The target is a phage protein from Paenibacillus.

Target sequence: MGKLTDLDEAIFDYEGEHGRIPEKVIVSIKYFNELIKDPKARQAVILSHDGSLTIMGIPCEKKPKQTEDYIFE

Starting nanobody, numbered sequentially along the chain like the target: QVQLVESGGGLVQAGGSLRLSCAASGNIPSRFIIGWYRQTPGSQRELVATIIVRDGDYAGNTNYVDSVKGRFTISGDNAKNTVYLQMSSLKPEDTAVYYCNLRWRRPFSVERYDYWGQGTQVTVSS

Structure prediction before any mutation:
Amino acid sequence: MGKLTDLDEAIFDYEGEHGRIPEKVIVSIKYFNELIKDPKARQAVILSHDGSLTIMGIPCEKKPKQTEDYIFE
Amino acid sequence: QVQLVESGGGLVQAGGSLRLSCAASGNIPSRFIIGWYRQTPGSQRELVATIIVRDGDYAGNTNYVDSVKGRFTISGDNAKNTVYLQMSSLKPEDTAVYYCNLRWRRPFSVERYDYWGQGTQVTVSS
Repeated sequence: MGKLTDLDEAIFDYEGEHGRIPEKVIVSIKYFNELIKDPKARQAVILSHDGSLTIMGIPCEKKPKQTEDYIFE
Repeated sequence: QVQLVESGGGLVQAGGSLRLSCAASGNIPSRFIIGWYRQTPGSQRELVATIIVRDGDYAGNTNYVDSVKGRFTISGDNAKNTVYLQMSSLKPEDTAVYYCNLRWRRPFSVERYDYWGQGTQVTVSS
């Protein structure tokens, strides 16, 4: 199914495990390009005027050469 | 709107057991986290345990802080929309007001909500 749905569930699971949302999400370029194909990405993915990126309100970095789809910090 | 009501607090001897209940009512979301927190005067509320709930399924993941692992168990009852904290091997340092928390986030969104109960006192005598 959608990569964005997987990330949304993963964030929820993280919050259940840690009692807080992640401070940062680090994604591979490939994974990010798949995420933004989902129509729901229009509401979930925000690129701000200053160039900062968030996914579902969480600061996000795209990391070239990262092999993991996403990492939470 | 969600309402949470804790019950089951009281006075118990060290080494004893007590079960707290948190009954949820109102517009219960399909995916949420229930947490038990505790607080002593002059301190911040501290997390004790969490349980993930999806579509009324209380078989979700649980987590505990180290100080209560092996002594406390969080569980739920689908039919009653109720979460329990079974406390065993109680110690005087477990004395606190215990609060139930429900938090949820709208899928694919920044929109988040927290709901708290009124608290229930647990007092463990030595």

Every structure and binding outcome here comes from computation, and none has been measured.

## Candidate 1: positions 54 and 105

The binder's Arg54 goes to Phe and Arg105 to Asp. In the starting design, our first incumbent, Arg54 in CDR2 forms salt bridges with target Glu9 and Asp13 and rests on Phe12. Arg105 in CDR3 binds the side chain and backbone of target Asp8.

With these swaps, the binder is expected to bind far less tightly. No reliable pose emerges. Removing positive charge and adding negative charge probably suits this acidic helix poorly.

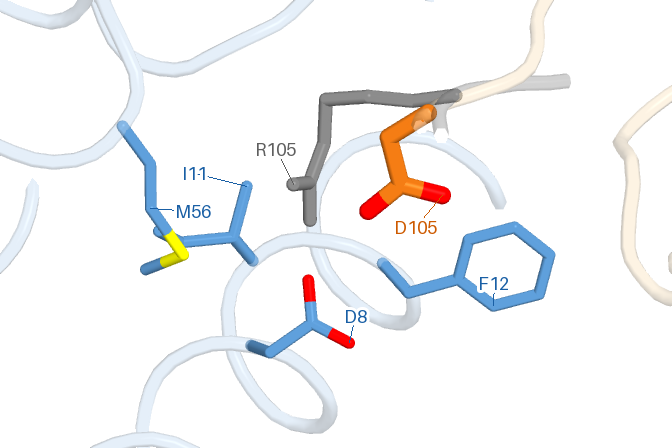
Arg105 to Asp near target Asp8, Ile11 and Phe12, with the old side chain gray, the new one orange and target residues blue. Dashes in these pictures mark polar contacts in a single prediction; the description keeps to bonds found in a majority of the models.

## Candidate 2: positions 52 and 108

Ile52 goes to Ala and Phe108 to His. Ile52 touches target Phe12 and Gly16. Phe108 lies against target Leu4, Thr5, Asp8 and Lys40, and its backbone hydrogen-bonds to Asp8.

Predicted binding stays about level, and the incumbent remains. Ala52 still reaches Phe12. His108 keeps most of the packing and hydrogen-bonds to Thr5, which may offset lost contacts with Gly16 and Lys40.

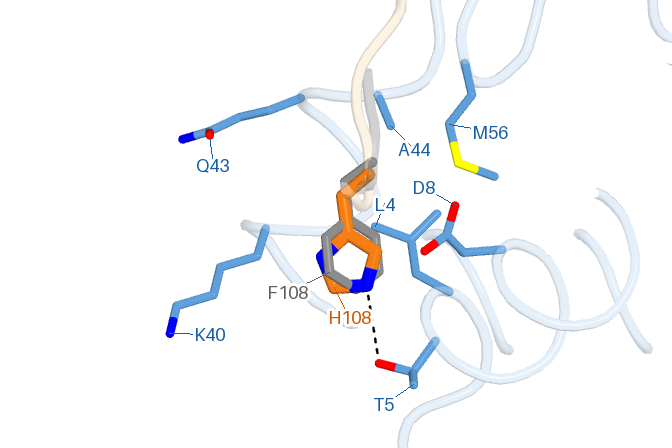
Phe108 to His near target Leu4, Thr5, Asp8 and Lys40.

## Candidate 3: positions 33 and 107

Ile33 goes to Lys and Pro107 to Asn. Ile33 in CDR1 sits against target Phe12, Glu15 and Gly16, while Pro107 only grazes target Asp8 and Gln43.

For this candidate, predicted association is strongly disfavored relative to the incumbent. No dependable pose is found. Even beside a glutamate, lysine may fit badly in a snug, partly nonpolar spot, though losing proline could also loosen CDR3.

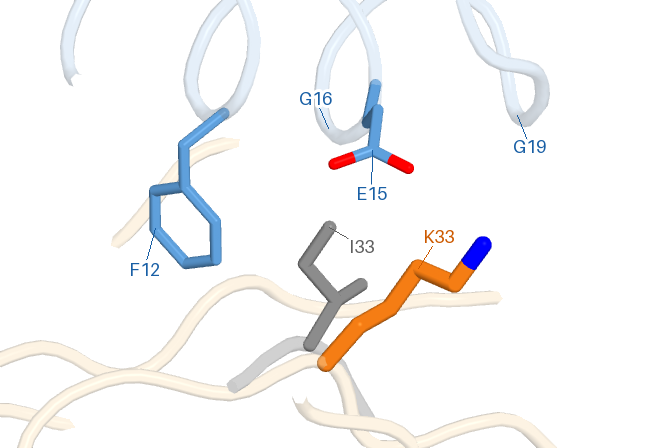
Ile33 to Lys near target Phe12, Glu15 and Gly16.

## Candidate 4: positions 31 and 33

Arg31 goes to Ser and Ile33 to Lys. Arg31 pairs with target Asp8 and Glu9, and both old residues touch target Phe12.

Think of this pair as a large downgrade to predicted binding. The pose is again uncertain. Lys33 is the shared suspect, although it is never tested alone.

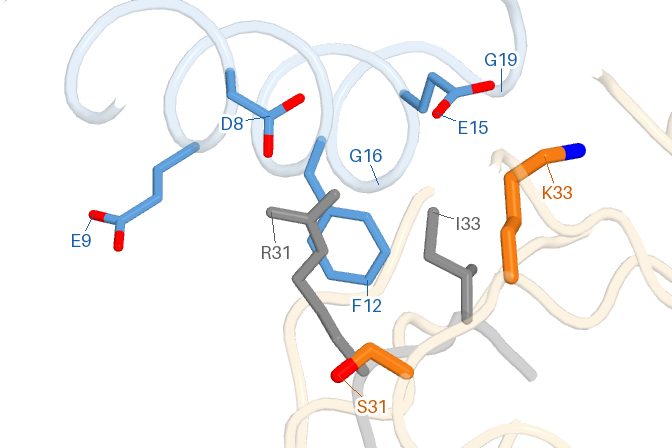
Arg31 to Ser and Ile33 to Lys near target Asp8, Glu9, Phe12 and Glu15.

## Candidate 5: positions 31 and 105

Arg31 goes to Ser and Arg105 to Met. Both arginines form salt bridges with target Asp8, and Arg31 also with Glu9.

With these swaps, affinity will probably decrease. Ser31 only brushes Phe12, Met105 settles against target Met56, and the binder's Phe108 loses Thr5 and Asp8. The new nonpolar contact apparently cannot replace the charge pairing.

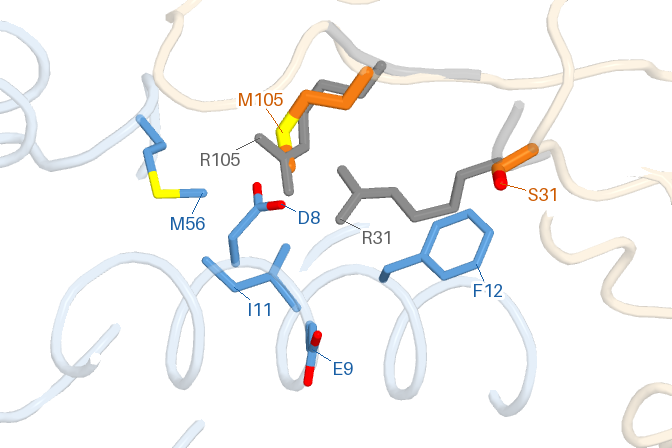
Arg31 to Ser and Arg105 to Met near target Asp8, Glu9, Phe12 and Met56.

## Candidate 6: positions 28, 32, 52 and 111

The swaps are Ile28 to Leu, Phe32 to Pro, Ile52 to Leu and Glu111 to Tyr. Ile52 contacts target Phe12 and Gly16, Phe32 skims Phe12, and the others make no lasting contact.

Together they are expected to lower affinity. Leu52 preserves the old contacts, but Pro32 leaves Phe12 and the binder's Ile33 slips off Gly16. Proline may distort CDR1, though the contacts say little about the cause.

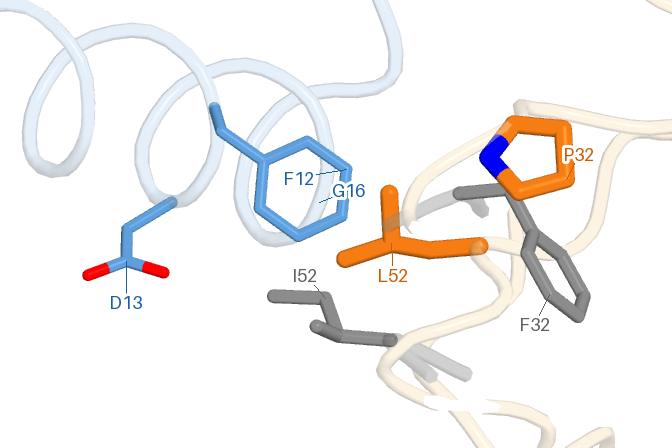
Ile52 to Leu and Phe32 to Pro near target Phe12, Asp13 and Gly16.

## Candidate 7: positions 110 and 112

Val110 goes to Asn and Arg112 to Glu, both in CDR3. Val110 rests on target Met56 and Gly57, and Arg112 on target Ile21.

With these swaps, the binder is expected to bind more tightly, and this candidate becomes the incumbent. Asn110 hydrogen-bonds to the Gly57 backbone and pairs backbone to backbone with Met56. Glu112 keeps Ile21 despite lying near the like-charged target Glu15. The binder's Arg105 now reaches Ile11 and Glu15, and Phe108 reaches Met56. Better anchoring of CDR3 is plausible, but neither swap can be credited alone.

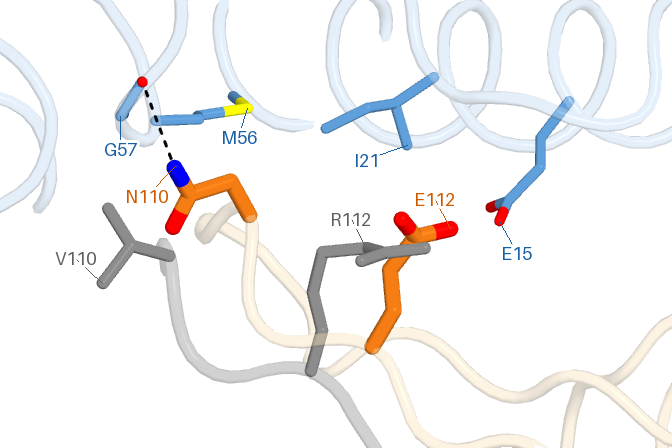
Val110 to Asn and Arg112 to Glu near target Glu15, Ile21, Met56 and Gly57.

## Candidate 8: positions 54 and 105

Arg54 goes to Gly and Arg105 to Met. Arg54 pairs with target Glu9 and Asp13, while Arg105 bridges target Asp8 and Glu15 and touches Ile11.

Predicted binding goes down sharply, with no trustworthy pose. No acid is introduced this time, so simply losing these arginines seems enough.

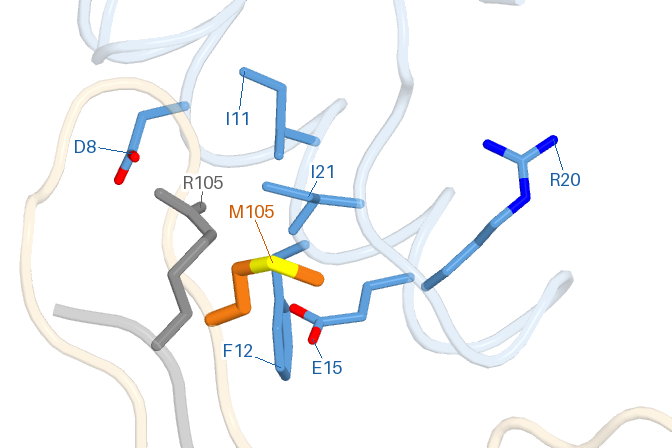
Arg105 to Met, overlaid on the incumbent's pose, near target Asp8, Ile11 and Glu15.

## Candidate 9: positions 105 and 112

Arg105 goes to His and Glu112 to Leu. Arg105 links target Asp8 and Glu15, and Glu112 lies on target Ile21, close to Glu15.

The modelled association is heavily disfavored relative to the incumbent. Both new residues merely graze Glu15. Histidine, shorter and mostly neutral, probably cannot span the acids, and relieving the like-charge pairing at 112 does not compensate.

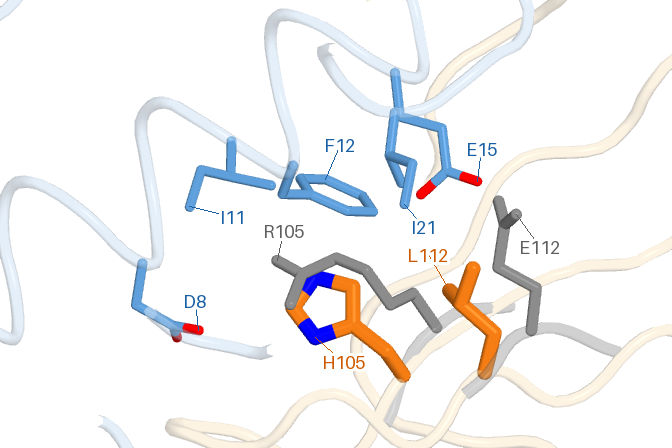
Arg105 to His and Glu112 to Leu near target Asp8, Glu15 and Ile21.

## Candidate 10: positions 54 and 108

Arg54 goes to Lys and Phe108 to Lys. Arg54 binds target Glu9, Asp13 and Phe12, and Phe108 covers target Leu4, Thr5, Asp8, Lys40 and Met56.

Think of these swaps as a major downgrade to computed binding. Lys54 keeps the arginine's contacts. Lys108 hydrogen-bonds to Thr5 but loses Lys40 and Met56, while the binder's Asn110 loses its hydrogen bonds and Glu112 leaves Ile21. This points toward the missing ring, which may hold CDR3 in place.

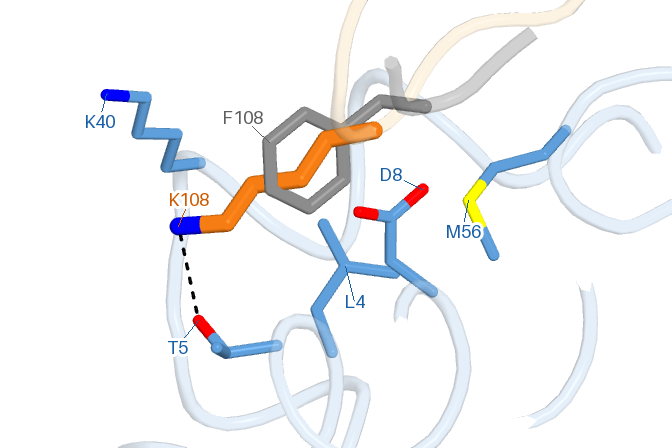
Phe108 to Lys near target Leu4, Thr5, Asp8, Lys40 and Met56.

## Candidate 11: positions 29, 34, 52 and 109

The swaps are Pro29 to Phe, Ile34 to Met, Ile52 to Asn and Ser109 to Thr. Ile52 touches target Phe12 and Gly16, Ser109 brushes target Met56, and the others have no stable contact.

With this set, affinity will probably increase, and it becomes the incumbent. Asn52 keeps only Phe12, Thr109 still brushes Met56, and Phe29 and Met34 stay off the target. The binder's Arg103 stops packing against target Glu15. These contacts do not explain the gain.

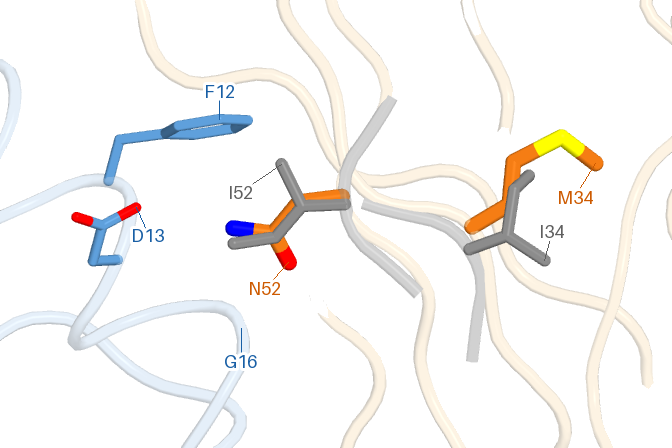
Ile52 to Asn and Ile34 to Met, with target Phe12, Asp13 and Gly16.

## Candidate 12: positions 103 and 105

Arg103 goes to Asn and Arg105 to Ile. Arg103 hydrogen-bonds to the backbone of target Gly19, and Arg105 engages target Asp8, Ile11 and Glu15.

These swaps are expected to lower affinity greatly. Asn103 loses touch with the target, Ile105 lies on Glu15 and Ile21, and the binder's Phe108 leaves Leu4 and Thr5. Without the tether to Asp8, CDR3 seems to slide.

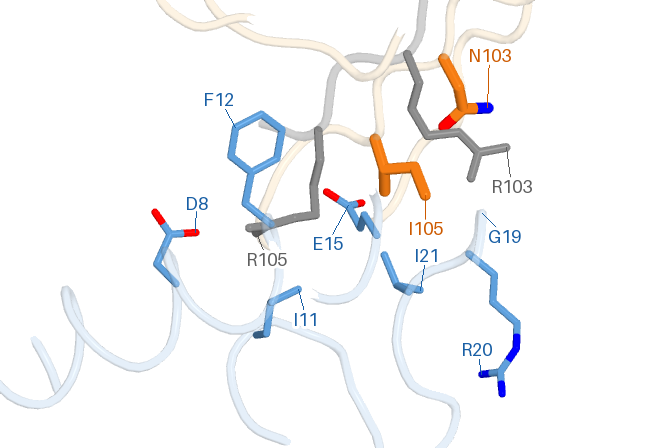
Arg103 to Asn and Arg105 to Ile near target Asp8, Glu15, Gly19 and Ile21.

## Candidate 13: positions 103 and 108

Arg103 goes to Glu and Phe108 to Tyr. Arg103 holds the target's Gly19 backbone, and Phe108 covers the patch around target Leu4, Thr5 and Met56.

With these swaps, the binder is expected to bind about as tightly, so the incumbent stays. Glu103 loses Gly19 and sits near the like-charged Glu15. Tyr108 keeps most of the packing and hydrogen-bonds to Thr5. Either both swaps are tolerated or their effects cancel, which suggests that Arg105 was the greater loss in candidate 12.

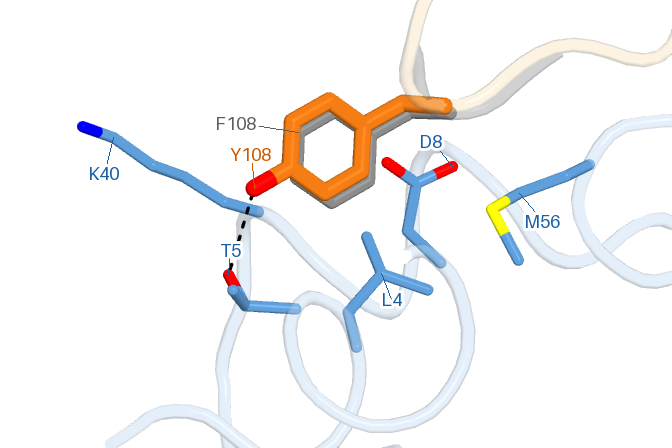
Phe108 to Tyr near target Leu4, Thr5, Asp8 and Met56.

## Candidate 14: positions 105 and 112

Arg105 goes to Gln and Glu112 to Asp. Arg105 pairs with target Asp8 and Glu15, and Glu112 touches target Ile21.

Predicted binding goes down. The pose shifts: Gln105 touches Ile21 and makes a backbone hydrogen bond to Glu15, Asp112 loses contact, and the binder's Phe108 leaves Leu4 and Thr5. Polarity without positive charge appears insufficient at 105, and aspartate may be too short at 112.

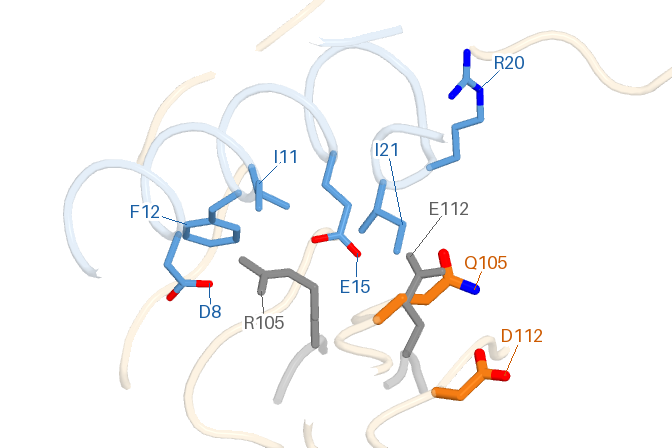
Arg105 to Gln and Glu112 to Asp near target Asp8, Glu15 and Ile21.

## Candidate 15: positions 57 and 106

Asp57 in CDR2 goes to Ser and Arg106 in CDR3 to Pro. Neither old residue contacts the target consistently.

For this candidate, predicted association is favored over the incumbent, which it replaces. The new residues also stay off the target. Elsewhere, the binder's Leu47 meets target His18 and Arg103 settles on target Gly19 and Arg20, while Arg54 loses Asp13 and Phe108 loses Lys40. The effect is presumably indirect, perhaps because proline stiffens CDR3.

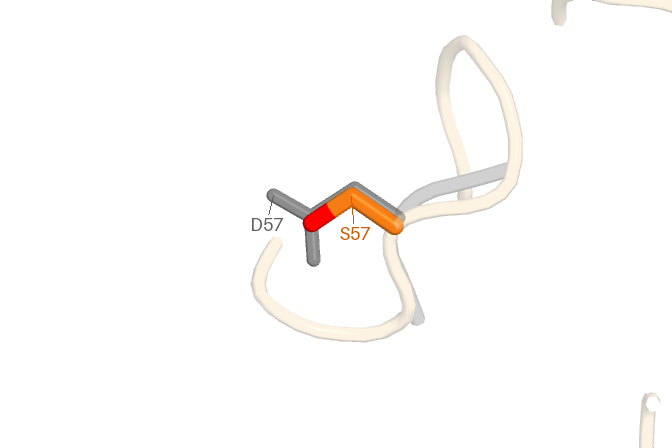
Asp57 to Ser, with no target residue near enough to be drawn.

## Candidate 16: positions 54, 105, 108 and 110

The swaps are Arg54 to Gly, Arg105 to Tyr, Phe108 to Trp and Asn110 to Asp. In that order, the old residues hold target Glu9, the Asp8 and Glu15 pair, the Leu4 patch, and the Met56 and Gly57 backbone.

Think of this set as a steep downgrade to predicted binding. The binder adopts a different pose, with Gly54 out of contact, Tyr105 on target Ala44 and Met56, and Trp108 and Asp110 only skimming the surface. Too many anchors change to blame any one.

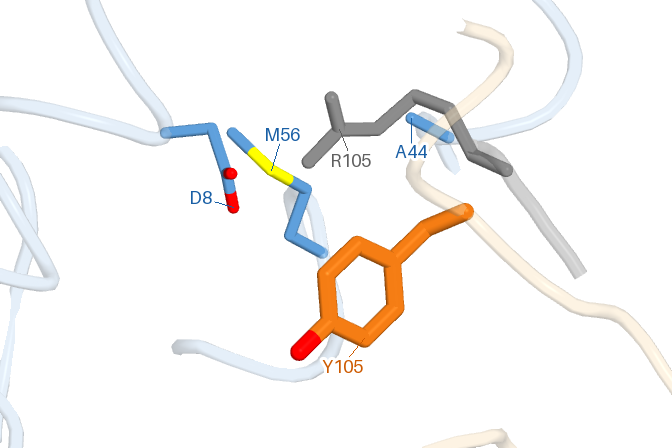
Arg105 to Tyr, with the old binder overlaid on the new pose, near target Asp8, Ala44 and Met56.

## Candidate 17: positions 108 and 110

Phe108 goes to Ile and Asn110 to Val. Phe108 contacts target Leu4, Thr5, Asp8 and Met56, and Asn110 hydrogen-bonds to the backbone of target Met56 and Gly57.

With these swaps, affinity will probably fall a long way. Ile108 keeps only Leu4 and Asp8. Val110 lies against Met56, Gly57 and Ile58 without hydrogen bonds. Nonpolar bulk seems a poor substitute for a flat ring and a polar anchor.

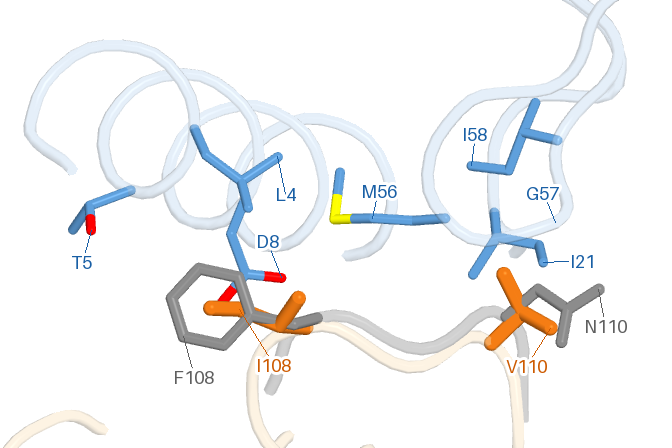
Phe108 to Ile and Asn110 to Val near target Leu4, Asp8, Met56 and Gly57.

## What the target wants

The overall best is candidate 15, which also carries the swaps of candidates 7 and 11. It is predicted to bind far better than the start, with a confidently modelled interface.

Final sequence: QVQLVESGGGLVQAGGSLRLSCAASGNIFSRFIMGWYRQTPGSQRELVATINVRDGSYAGNTNYVDSVKGRFTISGDNAKNTVYLQMSSLKPEDTAVYYCNLRWRPPFTNEEYDYWGQGTQVTVSS

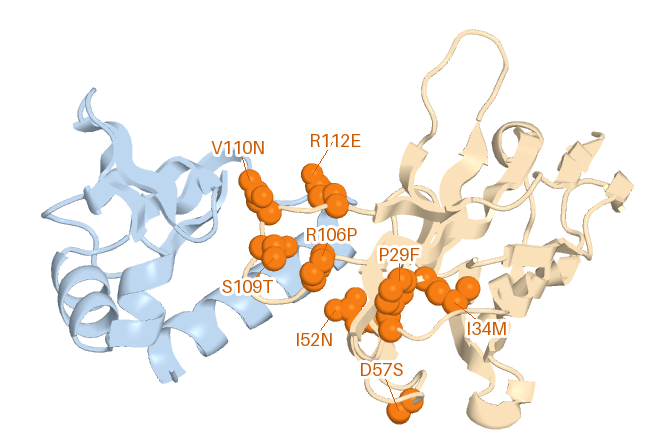
The final complex, with the target pale blue, the binder pale orange and side chains that differ from the start as orange spheres.

The predictions favor positive charge facing the target's acidic helix. The clearest case is the binder's Arg105, between target Asp8 and Glu15: every candidate replacing it fares worse, though always alongside other swaps. Arg31 and Arg54 serve target Asp8 and Glu9 in a similar way, while Arg103 appears more negotiable.

On the binder, position 108 favors a modest aromatic ring against target Leu4, Thr5 and Met56, with Tyr and His apparently tolerated in place of Phe. Ile33 suits the surface at target Phe12 and Gly16, whereas position 52 accepts smaller or polar residues. Asn110 and Glu112 are favored as a pair, hydrogen-bonding to the target backbone at Met56, Gly57 and Ile21. Swaps outside the contact surface, such as Ser57 with Pro106, can also help.

The predictions argue against stripping arginines from the acidic helix, placing lysine at 33 or 108, and trading the ring at 108 and the amide at 110 for aliphatic side chains.